# Side-chain swaps in an antibody Fv against Doc toxin

The target is the bacterial death on curing protein, Doc toxin: MSGLFKIRYLSTAENDLDDIFDYILKDNPSAALSLLEKFDHSISQLALNPEIGVIPRDDRLKKLGYRMLIIDRYLVFYVVKTKTIQFRRVIHGARKYSFLL

The starting Fv, numbered sequentially along each chain: VH: EVQLVQSGAEVKKPGSSVKVSCKASGGSLNNYGVSWVRQAPGQGLEWMGAIIIIPGSANYAQKFQGRVTITADESTSTAYMELSSLRSEDTAVYYCARQRNLFFTIDYWGQGTLVTVSS VL: NFMLTQPHSVSESPGKTVTISCTRSSGKIRRGSLQWYQQRPGSAPTTVIYELRNRLSGVPDRFSGSIDSSSNSASLTISGLKTEDEADYYCQSADRTLQYAVFGGGTKLTVL

Folding the sequences together gives this model.
Amino acid sequence: MSGLFKIRYLSTAENDLDDIFDYILKDNPSAALSLLEKFDHSISQLALNPEIGVIPRDDRLKKLGYRMLIIDRYLVFYVVKTKTIQFRRVIHGARKYSFLL
Amino acid sequence: EVQLVQSGAEVKKPGSSVKVSCKASGGSLNNYGVSWVRQAPGQGLEWMGAIIIIPGSANYAQKFQGRVTITADESTSTAYMELSSLRSEDTAVYYCARQRNLFFTIDYWGQGTLVTVSS
Amino acid sequence: NFMLTQPHSVSESPGKTVTISCTRSSGKIRRGSLQWYQQRPGSAPTTVIYELRNRLSGVPDRFSGSIDSSSNSASLTISGLKTEDEADYYCQSADRTLQYAVFGGGTKLTVL
Repeated sequence: MSGLFKIRYLSTAENDLDDIFDYILKDNPSAALSLLEKFDHSISQLALNPEIGVIPRDDRLKKLGYRMLIIDRYLVFYVVKTKTIQFRRVIHGARKYSFLL
Repeated sequence: EVQLVQSGAEVKKPGSSVKVSCKASGGSLNNYGVSWVRQAPGQGLEWMGAIIIIPGSANYAQKFQGRVTITADESTSTAYMELSSLRSEDTAVYYCARQRNLFFTIDYWGQGTLVTVSS
Repeated sequence: NFMLTQPHSVSESPGKTVTISCTRSSGKIRRGSLQWYQQRPGSAPTTVIYELRNRLSGVPDRFSGSIDSSSNSASLTISGLKTEDEADYYCQSADRTLQYAVFGGGTKLTVL
């Protein structure tokens, strides 16, 4: 299908998303739905334009073809394959950035 | 209010093709998608495929791969579904439905178009 | 592909509450887009609930949607049942790989 990239998830990314959504949904269903809508919006933008994510400065990740989106406080790592966007991890940004700031 | 107005009923012979139109009035389809869903007599709803109007990207249900083509004309806010190699089991009401996102969230439905396939 | 399973029919008296279930065979219900449609005899479907629990504009608040992660199912609940609610109800979900949508088999609601 020309013009729209397919979306695929590695099992690690699926598990990351499940953990995040389950954590929020337990105590705040409205916030969980809001986050889902933000993810859906960002995924829609990627499917139309897969190169909008930031290229990491880390040379190893750059050579592996990683790109990154920021959605609320989450870092979404993905690679662009032939007509496919493959999500690899979703990590809470505070886990890394709080240690450096 | 957006209304989806579909083309009129059609009677077709086996082996032929049908092309159903779906025109939005009271708004544009440009920031949306259109799903096509059919319903055989006495049966449930069956998703056939969809198009995202911009950039015109279409996806099809596996059952209809190779027989269905979904297109759109963004200048007229009109989507089209063409089903080829018609058989009697393709007799159904064909609905268009507006998708508000890429995840097949449908908000408004067309009135339906009856396609009858008979000798 | 996954399937959505609905009861074939449900019935209840006016003024009572009915719940229609929609169970997803694979993949998690809470991660999927999920809608509920109403179809009265001879009419096109209309959207009642979108994205798990949001009512479309003009839909009465006696219609509500919910999910149960443990059974991997969604439910449409109609309270204060009216004879006008007699219709077929369909759930619909989608694959988050942006490739396809799936409809449940439909549930005929009878208001006795």

None of these antibodies has been made or assayed, so every structure and outcome here is a computed prediction.

Mutant 1. Heavy S57L scores far below the parent, which is the best design so far and at this point the starting Fv. The serine, in CDR-H2, rests against target L4. Leucine might seem a natural partner for another leucine, but the mutant cannot be placed reliably on the target. One possibility is that the larger side chain lacks room.

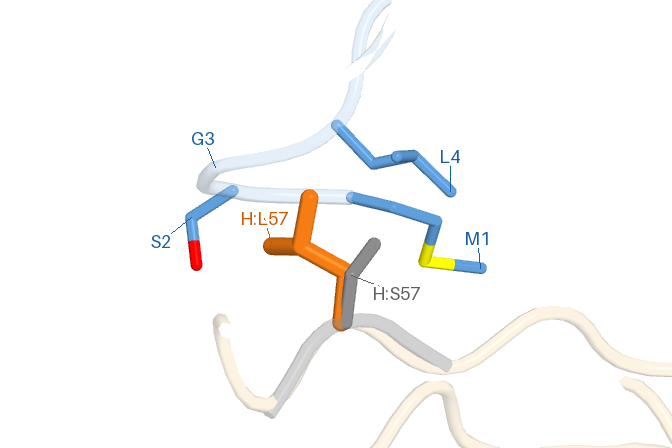
Heavy S57L is laid onto the parent's pose, with the old side chain gray, the new one orange and target M1, S2, G3 and L4 blue. Dashes in these pictures mark polar contacts in a single prediction; the description keeps to bonds found in a majority of the models.

Mutant 2. Light K28A/R31K also falls far below the parent. Both original CDR-L1 residues form salt bridges with target D18. Alanine removes one positive charge, while lysine keeps the other but offers fewer hydrogen bonds than arginine. Poorer pairing with D18 is plausible, though the new geometry is uncertain and neither swap can be blamed alone.

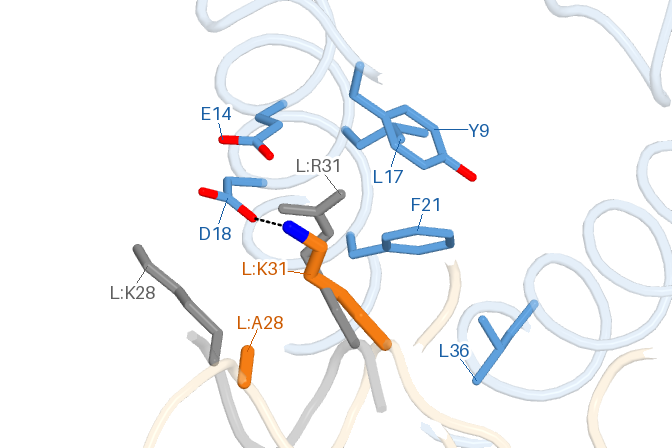
Light K28A/R31K is shown with target E14, L17, D18 and F21.

Mutant 3. Heavy L102K with light Q99D scores below the parent. Heavy L102 in CDR-H3 touches target L4 and S44, and light Q99 in CDR-L3 touches target K6. Putting a charge where leucine packs could be costly, because lysine would have to shed water. With two swaps and no dependable model of the complex, that remains an inference.

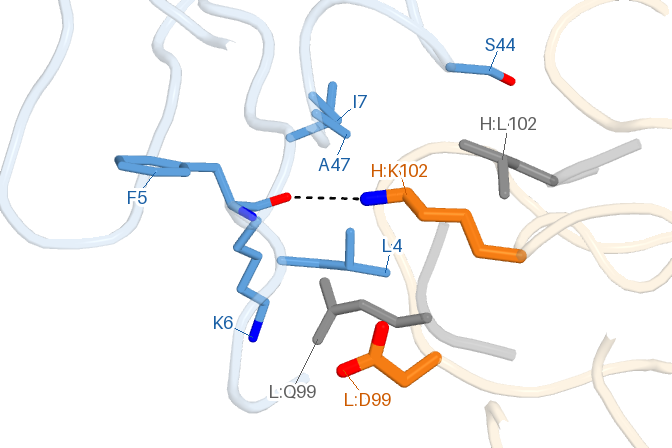
Heavy L102K and light Q99D appear with target L4, K6, S44 and A47.

Mutant 4. Combining heavy S57L and light R53M leaves the design far below the parent. Light R53 in CDR-L2 originally lies against target P29 and L33; methionine keeps a long chain but drops the charge. Its contacts are unresolved, and since heavy S57L already does badly alone, this mutant says little about methionine.

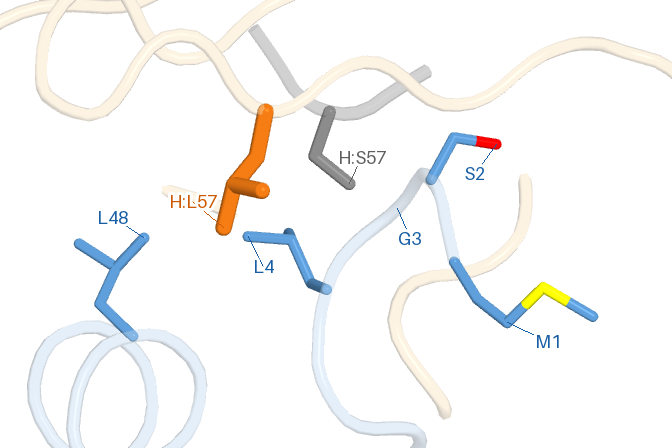
Heavy S57L is drawn with target M1 through L4 and L48.

Mutant 5. Heavy S57M lands far below the parent. Methionine is unbranched and more flexible than leucine, yet it too yields no trustworthy pose. This suggests that the trouble beside target L4 comes from added hydrophobic bulk more than from leucine's particular shape.

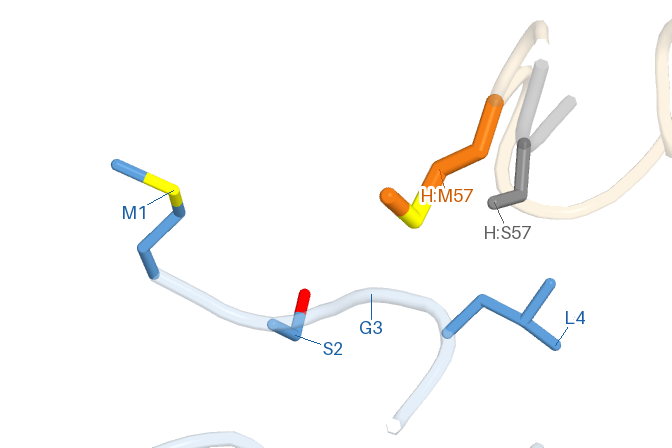
Heavy S57M is shown beside target M1, S2, G3 and L4.

Mutant 6. With light T97I, the design scores far below the parent. This CDR-L3 threonine sits against target I7, a strand residue. Isoleucine keeps the branching but trades the hydroxyl for a larger nonpolar group, and the binding orientation becomes uncertain. The position may prefer a small polar residue despite its hydrophobic neighbor.

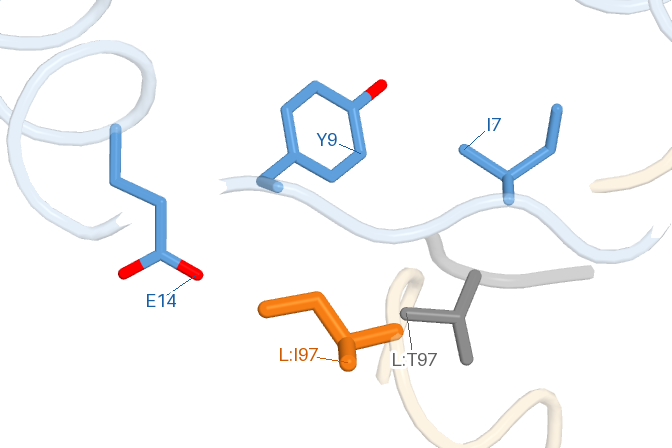
Light T97I appears with target I7, Y9 and E14.

Mutant 7. Heavy S57Y/F103Y comes in far below the parent. One swap puts a large ring where serine meets target L4. The other adds a hydroxyl to the CDR-H3 phenylalanine that lies on target D40 and I43. No clear pose emerges; crowding at heavy 57 would fit the earlier mutants, but either swap could contribute.

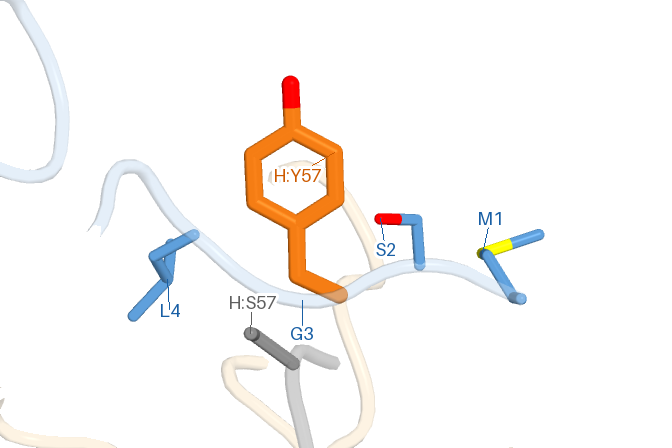
Heavy S57Y is drawn beside target M1 through L4.

Mutant 8. Heavy P55N together with light R31K scores below the parent. The CDR-H2 proline contacts target G3 and L48, and the arginine pairs with target D18. Asparagine may loosen the loop, and lysine may alter the salt bridge, but the modelled complex is too uncertain to show either effect.

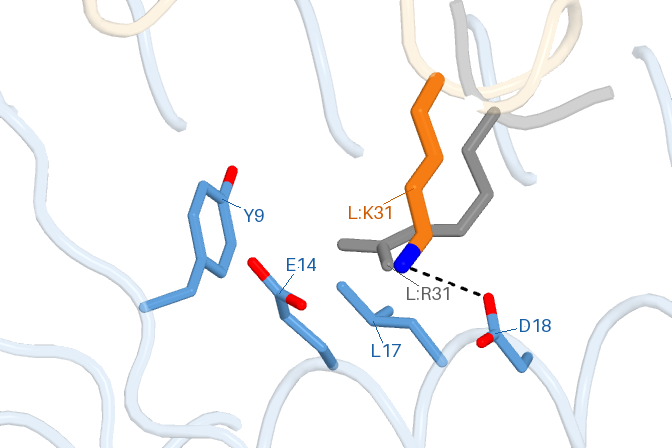
Light R31K is shown with target Y9, E14, L17 and D18.

Mutant 9. Heavy A58L scores about level with the parent and is not kept. Neither alanine nor leucine makes a consistent target contact from this CDR-H2 position. Bulk that is costly one residue earlier seems harmless here, probably because it stays out of the interface.

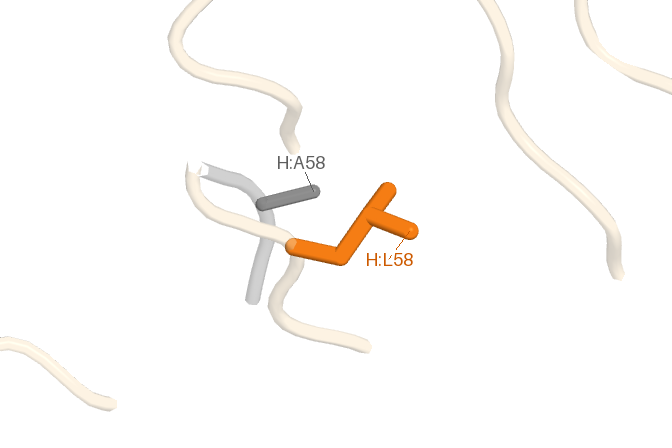
Heavy A58L is shown with no target residue near enough to draw.

Mutant 10. Heavy S57N with light T97N scores above the parent, and both swaps are carried forward. Heavy N57 keeps the contact with target L4, while light N97 only grazes target I7, R8 and Y9. Elsewhere, light R53 gains a salt bridge to target E37, light R30 reaches target L36, and light framework residue I67 meets target L33, though light L98 leaves target I7. The compact polar residues may let the Fv settle better against the target's helical surface, but their individual shares are unknown.

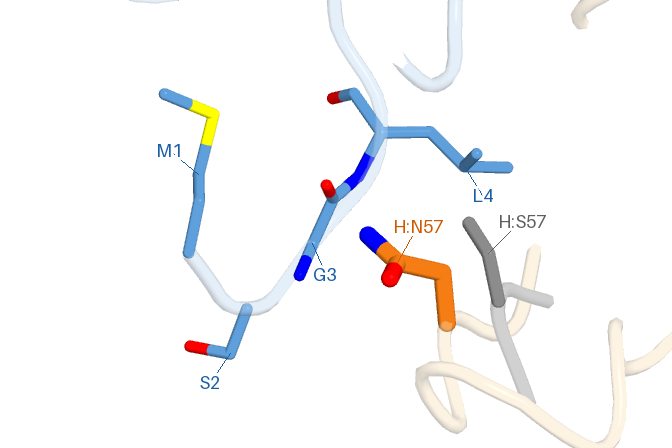
Heavy S57N appears beside target M1, S2, G3 and L4.

Mutant 11. Heavy L102V plus light R53G drops far below the new parent. Valine shortens the side chain that reaches target L4 and S44. Glycine removes the one that lies on target L33 and pairs with E37. Either loss could explain why no convincing complex is predicted.

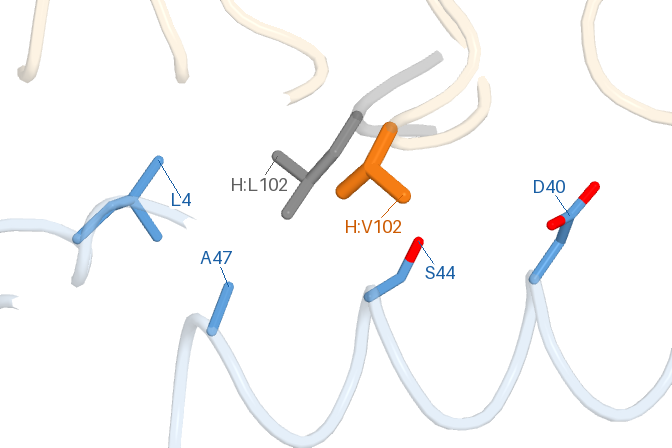
Heavy L102V is overlaid on the parent's pose with target L4, D40, S44 and A47.

Mutant 12. Heavy I54K roughly ties with the parent, which stays unchanged. The CDR-H2 isoleucine has no lasting target contact, and lysine merely brushes target L48. A charge is apparently tolerated at this edge, where it finds no acidic partner.

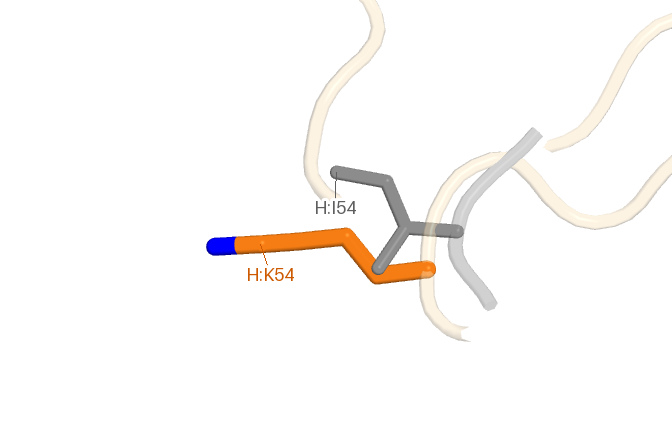
Heavy I54K is drawn with no target residue in range.

Mutant 13. Light R53K/N97W scores far below the parent. Lysine keeps the charge but may not match arginine's reach to target E37. Tryptophan brings a large ring to where asparagine skims target I7 through Y9. A poor fit there would agree with light T97I, although the pose is unreliable and the two effects cannot be separated.

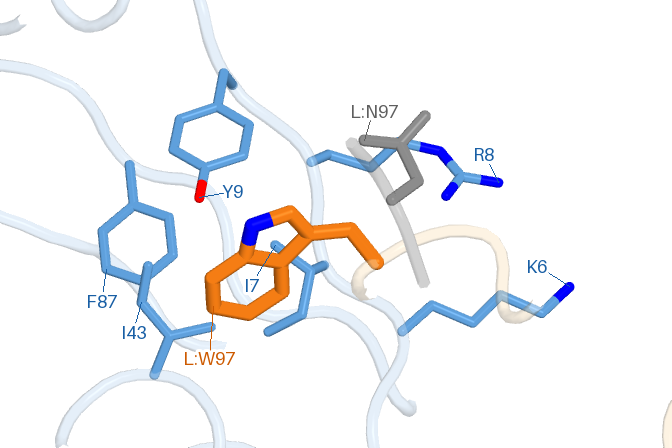
Light N97W is laid onto the parent's pose near target K6, I7, R8 and Y9.

Mutant 14. Light R30H/Q99D rises above the parent and replaces it. In CDR-L1, histidine gives up arginine's salt bridges to target D18 and D22 and its contact with L36. It lies against target D18, F21 and L25 and hydrogen-bonds to D22, as suits a polar ring on a partly acidic, partly hydrophobic helix. Light D99 turns a glancing contact into salt bridges with target K6 and R8. Light K28 and R31 gain bridges to target D22 and E14, respectively, while light R53 loses its bridge and light I67 and R96 each lose a contact. Better charge pairing overall may explain the gain. Light Q99D also appears in mutant 3, which hints that heavy L102K is the liability there.

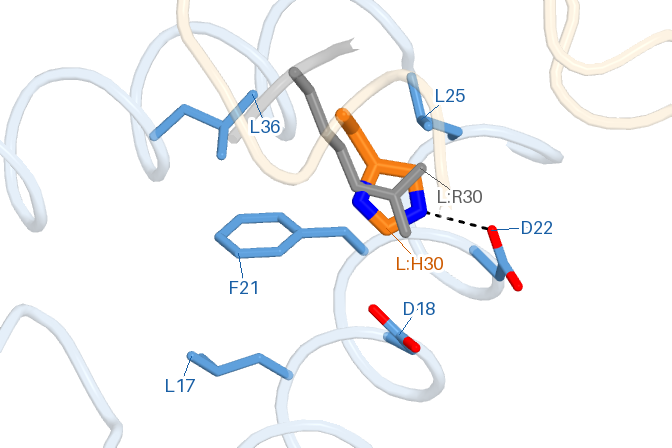
Light R30H is shown with target D18, F21, D22, L25 and L36.

Mutant 15. Heavy N57P scores above the parent and is kept. Asparagine touches target G3 and L4 and hydrogen-bonds to the L4 backbone. Proline makes no persistent contact, and heavy P55 also lets go of both residues. Meanwhile light R53 regains its bridge to target E37, light I67 returns to target L33, and light E51 no longer sits near the like charge of target E37. Proline may restrain CDR-H2 in a way that favors these light-chain contacts.

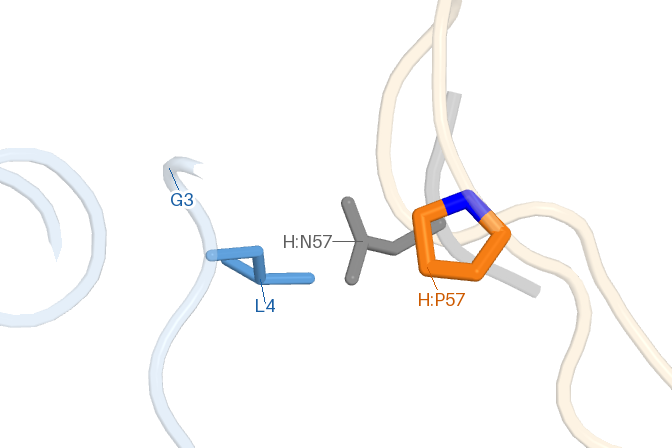
Heavy N57P appears with target G3 and L4.

Mutant 16. Light R53L falls far below the parent and is dropped. Leucine still rests on target L33 but cannot make arginine's hydrogen bond to S34 or salt bridge to E37. Light E51 again approaches target E37, and light I67 loses target L33. Light R96 loses its backbone hydrogen bond to target Y9 and its packing on D40. New contacts from heavy I53 to target L4 and light R96 to target Y9 evidently do not compensate. This single swap suggests that arginine's charged tip matters here.

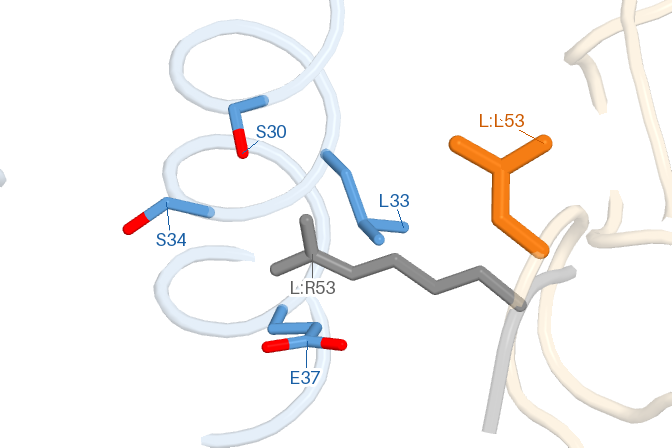
Light R53L is drawn with target S30, L33, S34 and E37.

Mutant 15 is the best design overall. It carries heavy S57P and light R30H/T97N/Q99D, scores far above the start, and has a confidently predicted interface.

Its sequence: VH: EVQLVQSGAEVKKPGSSVKVSCKASGGSLNNYGVSWVRQAPGQGLEWMGAIIIIPGPANYAQKFQGRVTITADESTSTAYMELSSLRSEDTAVYYCARQRNLFFTIDYWGQGTLVTVSS VL: NFMLTQPHSVSESPGKTVTISCTRSSGKIHRGSLQWYQQRPGSAPTTVIYELRNRLSGVPDRFSGSIDSSSNSASLTISGLKTEDEADYYCQSADRNLDYAVFGGGTKLTVL

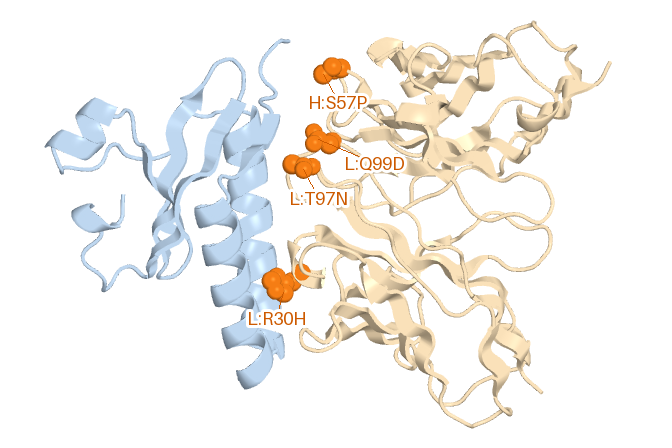
The whole final complex shows the target in pale blue, the binder in pale orange and the side chains that differ from the start as orange spheres.

Against this target, the predictions favor a light chain that matches charges patch by patch. Basic light K28 and R31 face target E14, D18 and D22, with light H30 lying on target F21 and L25. Acidic light D99 pairs with target R8, and light R96 with target D40. The clearest single-swap support is for arginine at light 53, which engages target L33, S34 and E37 together.

Hydrophobic side chains complete the modelled interface: heavy I52 on target L4, heavy L102 on target S44, and heavy F103 on target D40 and I43. Light L52 and I67 cover target L33, and light L98 meets target L4 and I7.

The predictions also favor a compact residue at heavy 57, with proline the best of those tried, and a small polar one at light 97. They disfavor bulky hydrophobic side chains at either position and loss of the charge at light 53. Replacing light K28 or R31, or heavy L102 or F103, also looks risky, though that evidence comes only from paired swaps.